Designing a nanobody against a Corynebacterium VOC family protein

The target is a VOC family protein from Corynebacterium, possibly one domain of it: MPPTTRLNRGDLGFTANVDSPEEGEALYAQLAQDGGTAVMPFALAPWGDYFGVVEDKFGFRWNVTKQG

The starting nanobody, numbered sequentially along its chain, is: QVQLQESGGGLVQAGGSLRLSCAASGRTQIILIMGWFRQAPGKEREFVAAIRRLLGTTKYVDSVKGRFTISRDNSKNTVYLEMNSLKPEDTAVYYCGAQIPGYGRGYGEEDFAYWGQGTQVTVSS

This is the structural model for those sequences.
């Protein structure tokens, strides 16, 4: 069953939950490619998730996460 | 876009070592994978090794496992190929390539969007 990407506008950003680290990496790079700005590199975080932050071309921050 | 600049090729005796470097510049944040390919005269360009820029996971062709090591330094946007225990069959032009979103997802030449100019490695017997 594919996961659902949930978007939340309450704090001027979005959270994208992906099924694999490779999907997260690809989404992160695609947003950067489309005029975005890397804020925090997508990588394995100390709490066990893969996590990164990229700001899209419209100024919205995306938290890209793969839960461990 | 992305520019790739290779260095470190040369002539070395069998059993010797070389270290190749590939410096990326431009929009390096779009790079998913940096890889090394090689092409010997009269042969197709073949995959050697790759590293995922953000995740750091690696892949090698079987013939170089245990002898070659790919690594990265993201602060310099540079990937290295440490080649040890070199054999005459490793003689080739070595090319650095970069894979970006939407271009390809495999490890074939067609899956990489940007390429360096190549650096010659010659291993004498």
């Amino acid at each position: 069953m594919p996961p659902t990407t949930r978007l939340n506008r309450g704090d001027l950003g979005f959270t994208a939950n992906v099924d694999s680290p490779e999907e997260g990496e690809a989404l992160y790079a695609q947003l950067a490619q489309d005029g975005g700005t890397a804020v925090m590199p997508f990588a394995l975080a100390p709490w066990g998730d893969y996590f990164g932050v990229v700001e899209d071309k419209f100024g919205f921050r995306w938290n890209v996460t793969k839960q461990g | 876009q992305v520019q790739l600049q290779e260095s470190g090729g040369g002539l070395v005796q069998a059993g010797g070592s070389l270290r190749l470097s590939c410096a990326a510049s431009g929009r390096t944040q779009i790079i998913l994978i940096m890889g090394w390919f090689r092409q010997a005269p009269g042969k197709e360009r073949e995959f050697v090794a790759a590293i995922r820029r953000l995740l750091g996971t690696t892949k090698y062709v079987d013939s170089v496992k245990g002898r070659f090591t790919i690594s990265r330094d993201n602060s310099k946007n540079t990937v290295y190929l440490e080649m040890n225990s070199l054999k005459p069959e490793d003689t080739a032009v070595y090319y650095c390539g970069a894979q970006i979103p939407g271009y390809g997802r495999g490890y074939g030449e067609e899956d990489f969007a940007y390429w360096g100019q190549g650096t010659q490695v010659t291993v004498s017997s």

All structures and outcomes here are computed rather than measured, with each effect drawn from a comparison of predicted interfaces.

Trial 1 changes the binder's Gln29 to Glu, Thr57 to Arg and Ile100 to Val, and predicted affinity hardly moves. Gln29 originally rests against target Ala32, Ile100 grazes target Gln33, and Thr57 has no steady partner. The variant cannot be placed reliably, so its contacts are unknown. The starting design remains the incumbent, the best so far and the basis for the next change.

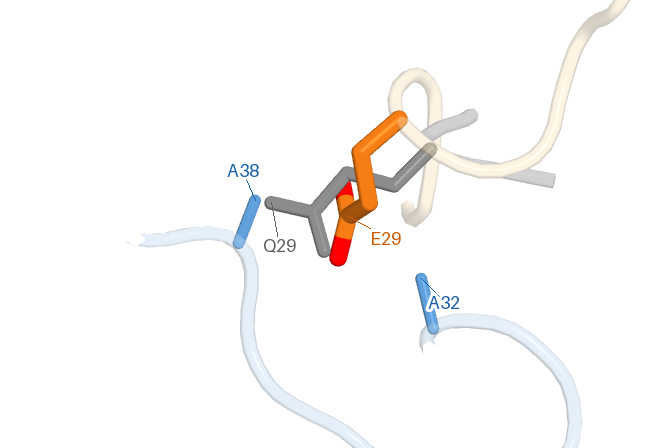
Gln29 to Glu near target Ala32 and Ala38, with the old side chain gray, the new one orange and target residues blue. Here and below, any dashes link polar atoms that lie close in one sampled model; some don't hold up in repeat predictions, and the text doesn't count them.

In trial 2, Ile30 to Asn is predicted to be neutral for binding. Both side chains lie against target Gln33 from the binder's CDR1 loop, and Asn30 adds a backbone hydrogen bond to it. Binder Leu32 gains contact with target Ala26, while binder Arg27 loses its hydrogen bond to the target's Ala32 backbone. These shifts may cancel, and Ile30 stays.

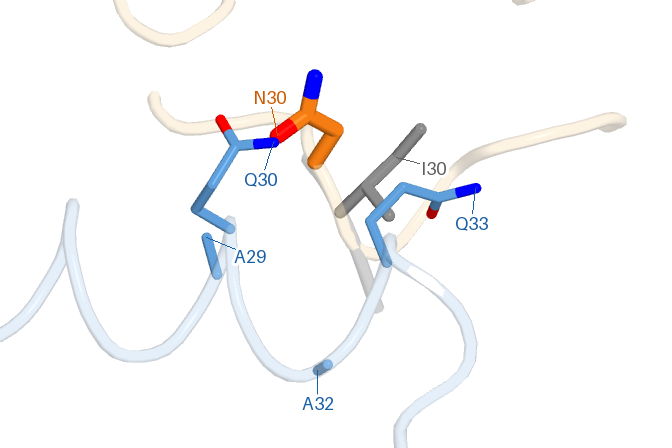
Ile30 to Asn, with target Ala29, Gln30, Ala32 and Gln33.

For trial 3, the model estimates that Ile30 to Val leaves binding about the same. Valine, one carbon smaller, still meets target Gln33, which suggests that this contact does not need isoleucine's full bulk. The change is not kept.

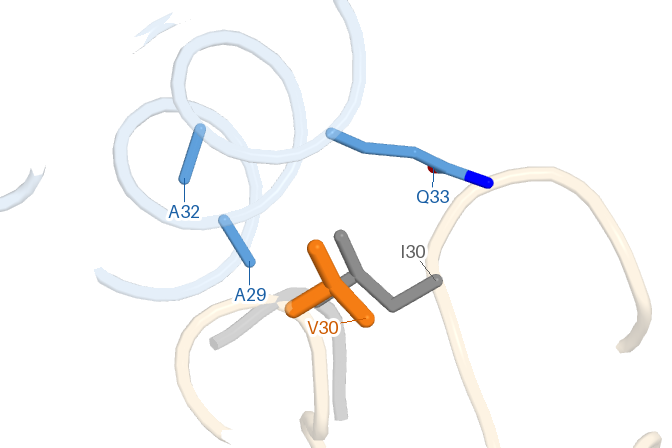
Ile30 to Val, with target Ala29, Ala32 and Gln33.

Trial 4 carries Leu55 to Met and is predicted to underperform the incumbent. Leu55, in CDR2, sits among target Pro21, Glu22, Glu25, Phe42 and Tyr50. Branched leucine may fill this partly aromatic patch better than flexible methionine, though the variant has no dependable placement to confirm it.

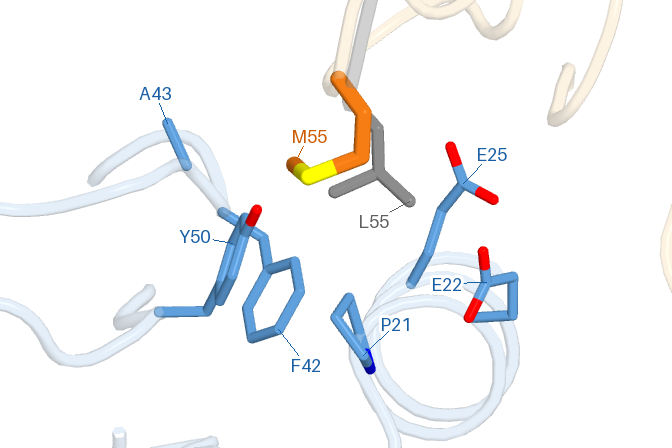
Leu55 to Met, overlaid on the earlier pose, with target Pro21, Glu22, Glu25, Phe42, Ala43 and Tyr50.

With Gln29 to Leu included in trial 5, the binder is expected to track the incumbent closely. Leucine keeps the contact with target Ala32 and reaches target Ala38, while binder Leu32 picks up target Ala26. The extra nonpolar contact brings no evident benefit, so Gln29 stays.

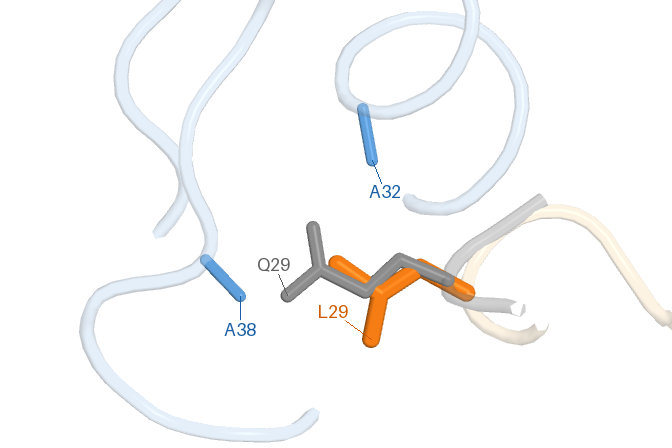
Gln29 to Leu, with target Ala32 and Ala38.

Trial 6 examines Leu55 to Asp, and the result is a loss in predicted binding. The new contacts are uncertain, but aspartate would bring a negative charge near target Glu22 and Glu25 and offer little nonpolar surface to target Phe42 and Tyr50. Either could be costly.

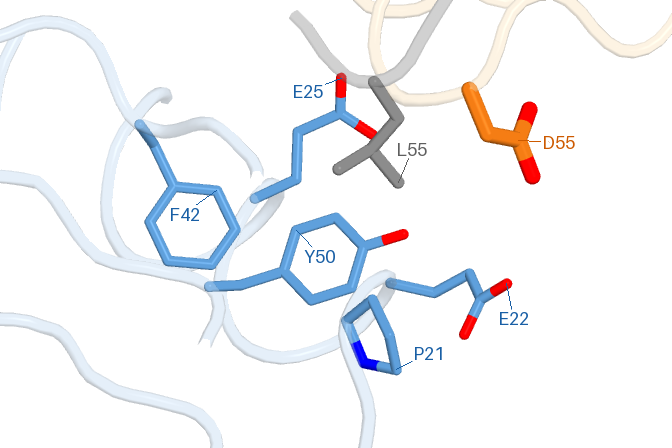
Leu55 to Asp, with target Pro21, Glu22, Glu25, Phe42 and Tyr50.

Under Tyr107 to Asp, in trial 7, predicted affinity moves downward. This CDR3 tyrosine has no steady hold on the target and the variant's placement is unresolved, so contacts do not explain the loss. An effect on loop shape is one possibility.

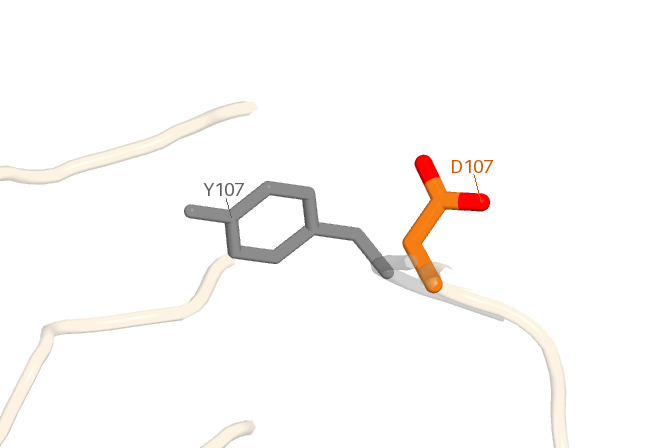
Tyr107 to Asp, with no target residue near enough to draw.

Applied in trial 8, Leu32 to Lys is predicted to be detrimental to binding. Leu32, in CDR1, lies against Glu25 and Ala29 on a target helix. Lysine could in principle pair with the glutamate, but no reliable arrangement emerges. This spot may call for nonpolar contact more than for an opposite charge.

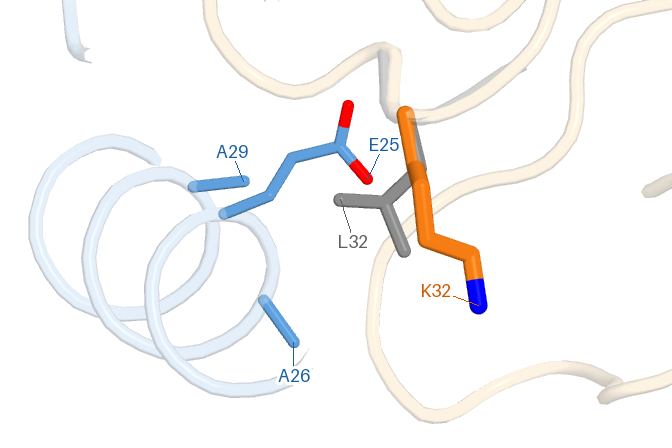
Leu32 to Lys, overlaid on the earlier pose, with target Glu25, Ala26 and Ala29.

Trial 9 combines Leu55 to Val, Ile100 to Phe and Pro101 to Tyr, which the model estimates to diminish binding. Valine shortens the reach toward target Phe42 and Tyr50, while aromatic rings enter CDR3, where Pro101 meets target Ala29 and Gln30. Lost contact and crowding are both plausible, but the new geometry is uncertain and no single change can be blamed.

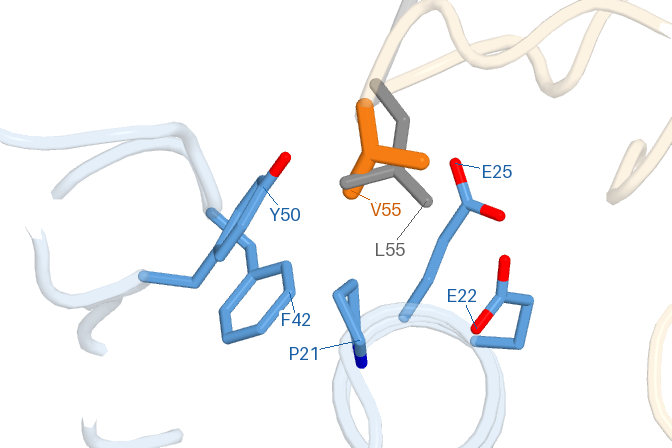
Leu55 to Val, with target Pro21, Glu22, Glu25, Phe42 and Tyr50.

The binder in trial 10 carries Ile30 to Arg, Arg52 to Gly and Leu55 to His, and falls short of the incumbent in modelled binding. Arg52, in CDR2, touches target Glu22 and forms a salt bridge with target Glu25, a pairing glycine cannot make. That may contribute, but the side chains facing target Gln33 and Phe42 also change, and the variant has no trustworthy pose.

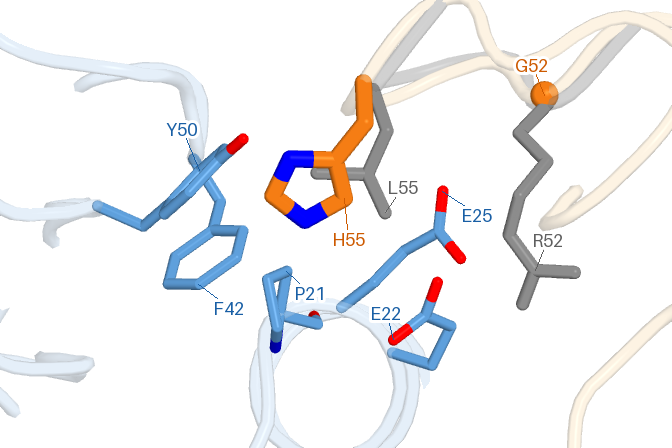
Leu55 to His and Arg52 to Gly, overlaid on the earlier pose, with target Pro21, Glu22, Glu25, Phe42 and Tyr50.

With Leu32 to Met, Arg52 to His and Leu54 to Lys in trial 11, the binder is expected to underperform the incumbent. Histidine, shorter and mostly uncharged, is probably a poor substitute in the salt bridge, and lysine puts a charge where Leu54 meets target Glu25 and Tyr28. The new contacts are unresolved, and the effects cannot be separated.

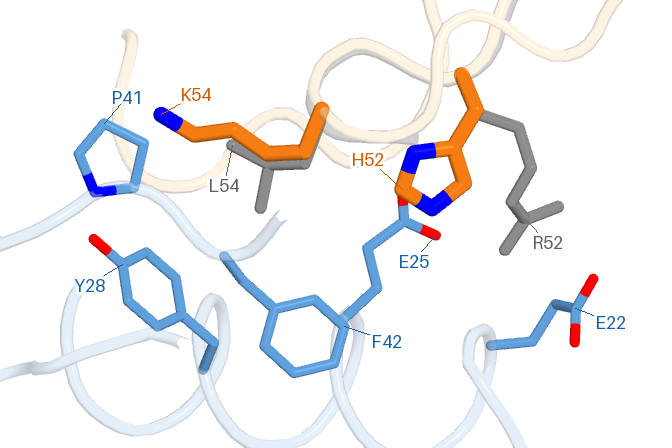
Arg52 to His and Leu54 to Lys, overlaid on the earlier pose, with target Glu22, Glu25, Tyr28, Pro41 and Phe42.

Trial 12 tests Ile30 to Val, Arg52 to Glu and Leu55 to Tyr, and the result is a loss in computed binding. Val30 is neutral alone, so suspicion falls on CDR2. Glu52 could repel target Glu22 and Glu25, and tyrosine could overfill leucine's site, though no settled pose supports either idea.

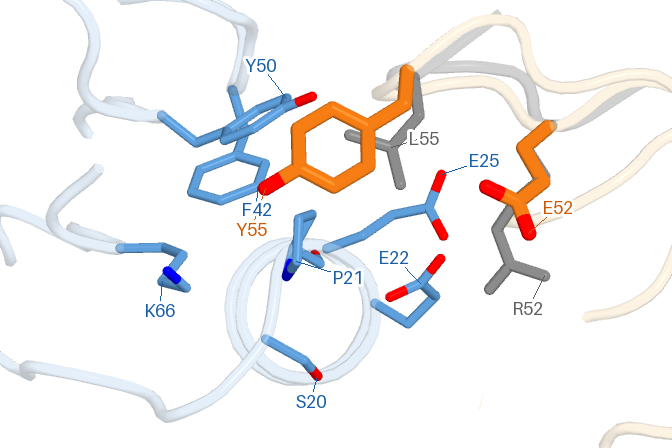
Leu55 to Tyr and Arg52 to Glu, overlaid on the earlier pose, with target Ser20, Pro21, Glu22, Glu25, Phe42, Tyr50 and Lys66.

Under trial 13's Ile30 to His, Leu32 to Ile and Leu55 to Tyr, predicted affinity falls. All three original residues touch the target helix, and their replacements cannot be located with confidence. Arg52 is still present, so keeping it apparently does not offset these changes in shape.

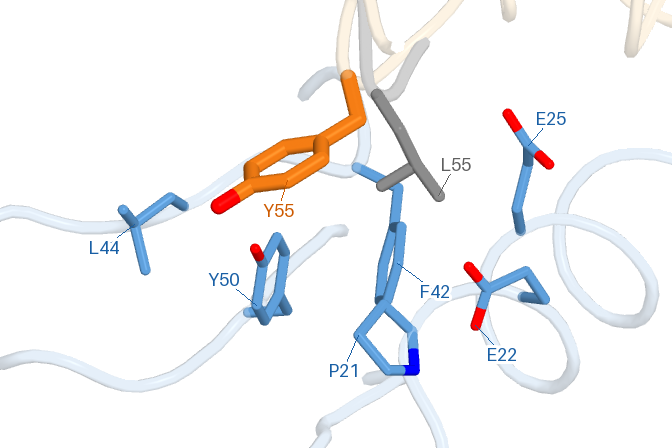
Leu55 to Tyr, overlaid on the earlier pose, with target Pro21, Glu22, Glu25, Phe42, Leu44 and Tyr50.

In trial 14, Arg27 to Gln is predicted to be neutral for binding. Arg27, in CDR1, hydrogen bonds to the backbone of target Ala32 and Gln33, whereas glutamine makes no lasting contact. Those bonds seem to add little here, perhaps because water competes for them. The starting design is still the incumbent.

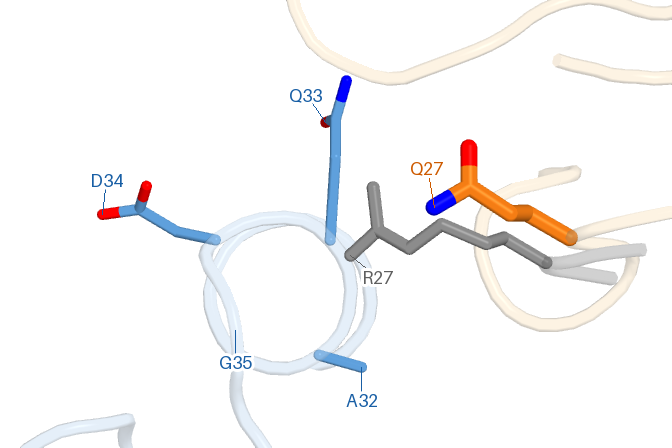
Arg27 to Gln, with target Ala32, Gln33, Asp34 and Gly35.

For trial 15, the model estimates that Pro101 to Val boosts binding. Valine meets target Ala29 and Gln30 just as proline does. Elsewhere, binder Arg27 trades its bonds to the target backbone for a hydrogen bond to Gln33 and a salt bridge with Asp34, and binder Leu32 shifts from target Ala29 to Ala26. The gain may come from this rearrangement. The variant becomes the incumbent.

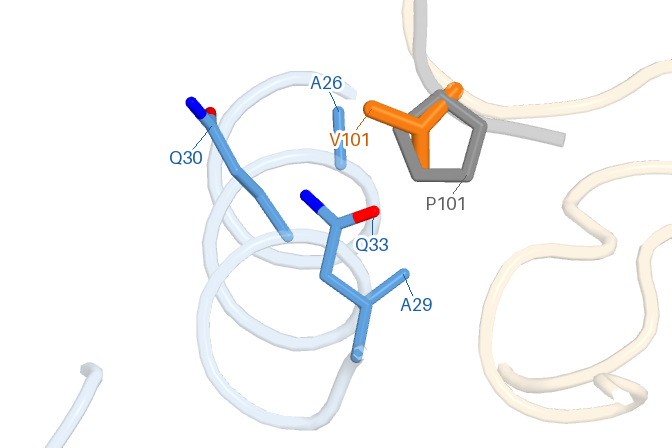
Pro101 to Val, with target Ala26, Ala29, Gln30 and Gln33.

Trial 16 carries Leu32 to Phe, Leu55 to Ile and Val101 to Leu, and falls far below the incumbent in predicted binding. Beforehand, Leu32 meets target Glu25 and Ala26, Val101 meets target Ala29 and Gln30, and Leu55 occupies its usual patch with a backbone hydrogen bond to target Glu25. Larger or differently branched side chains may fit the helix poorly despite being hydrophobic, but the variant's pose is undetermined.

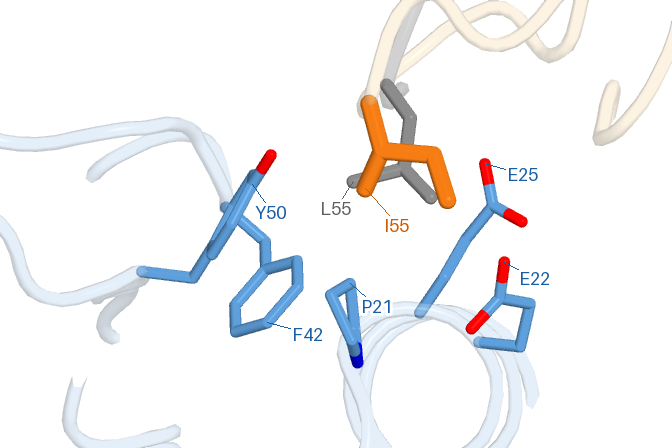
Leu55 to Ile, with target Pro21, Glu22, Glu25, Phe42 and Tyr50.

With Arg27 to Lys, Gln29 to Glu and Leu54 to Met in trial 17, the binder is expected to outbind the incumbent. Met54 keeps leucine's contacts with target Glu25 and Tyr28 and extends to Ala29 and Phe42. Lys27 gives up arginine's hydrogen bond and salt bridge and only brushes target Gln33, Glu29 only grazes target Ala29, and binder Leu55 loses its backbone hydrogen bond. Methionine's longer reach is a plausible source of the gain, but no variant isolates it. All three changes are carried forward.

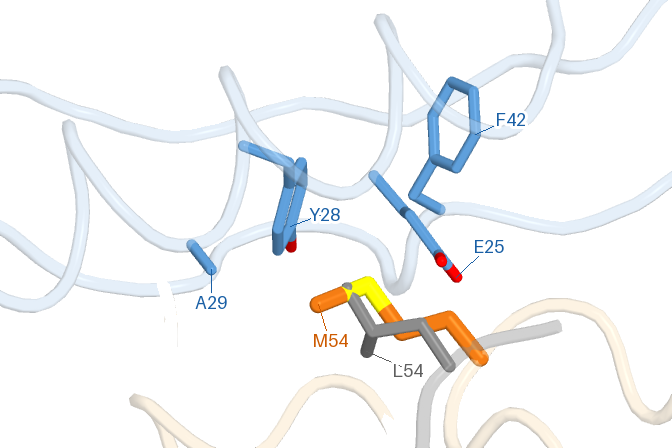
Leu54 to Met, with target Glu25, Tyr28, Ala29 and Phe42.

Trial 18 examines Val101 to Pro, and the result is a large gain in predicted binding. Both residues touch target Ala29, Gln30 and Gln33, but proline adds a backbone hydrogen bond to Gln33. Binder Lys27 now bonds to the backbone of target Ala32 and Gly36, and binder Glu29 settles against target Ala38. Since this reverses trial 15, the preference at 101 evidently depends on the other residues, and proline's rigid ring may help seat the altered loops. This variant becomes the incumbent.

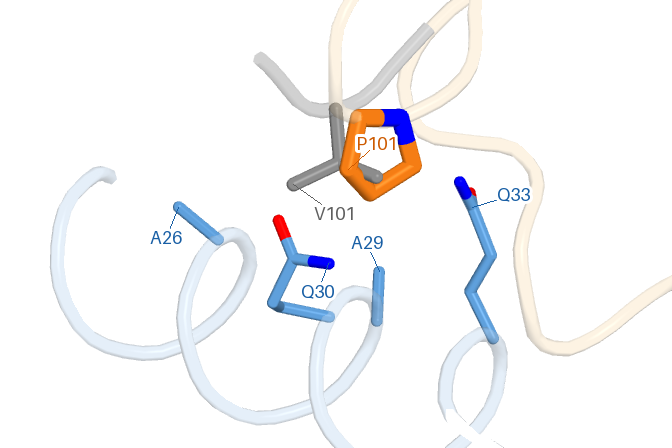
Val101 to Pro, with target Ala26, Ala29, Gln30 and Gln33.

Under Lys27 to Arg, Glu29 to Asp and Asp111 to Glu, in trial 19, predicted affinity drops. Arg27 keeps the bond to target Ala32 but not Gly36, and binder Pro101 loses its bond to target Gln33. Asp29 still touches target Ala38, and neither residue at 111 makes steady contact. Every charge is preserved, so geometry probably matters, though the responsible change is unknown.

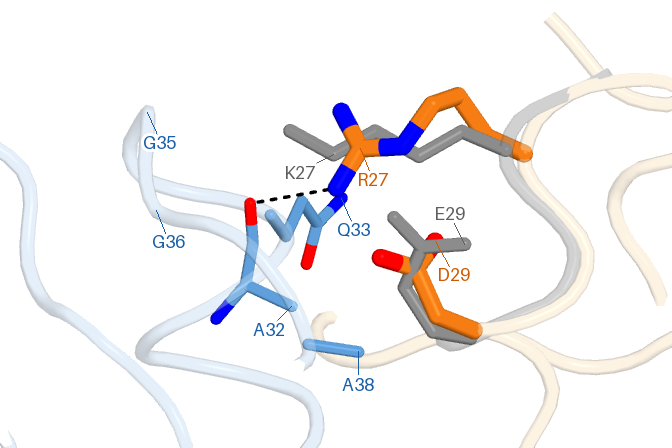
Glu29 to Asp and Lys27 to Arg, with target Ala32, Gln33, Gly35, Gly36 and Ala38.

The best design is that of trial 18, which has a confidently modelled interface and is predicted to bind far better than the start. Its net changes are Arg27 to Lys, Gln29 to Glu and Leu54 to Met: QVQLQESGGGLVQAGGSLRLSCAASGKTEIILIMGWFRQAPGKEREFVAAIRRMLGTTKYVDSVKGRFTISRDNSKNTVYLEMNSLKPEDTAVYYCGAQIPGYGRGYGEEDFAYWGQGTQVTVSS

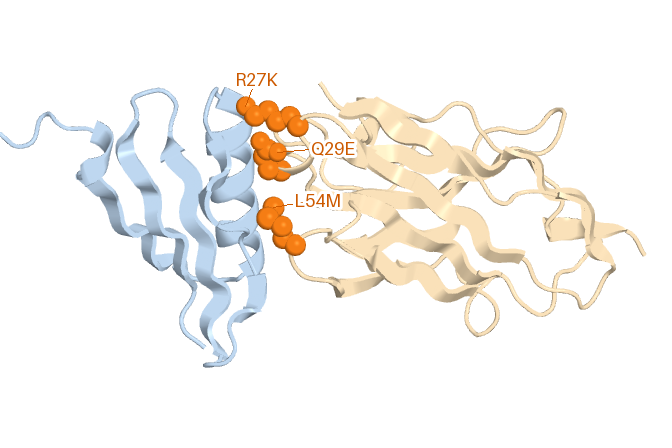
The whole final complex, with the target pale blue, the binder pale orange and side chains that differ from the start as orange spheres.

The predictions favor a binder that fits closely along the target helix from Pro21 to Gln33. In CDR2, that means leucine at 55 against target Pro21, Phe42 and Tyr50, a flexible nonpolar methionine at 54 against target Tyr28 and Phe42, and arginine at 52 paired with target Glu25. The evidence for 52 and 54 comes only from combined changes.

In CDR1 and CDR3, they favor nonpolar Leu32 over target Glu25 and Ala29, along with Lys27 bonding to the target backbone, Glu29 against target Ala38 and, in that company, Pro101 against target Gln33. Binder position 30 is more forgiving, accepting valine or asparagine in the starting design. The predictions argue against replacing Leu55, putting lysine at 32 or aspartate at 107, and combinations that remove Arg52 or add bulk at 32 and 101.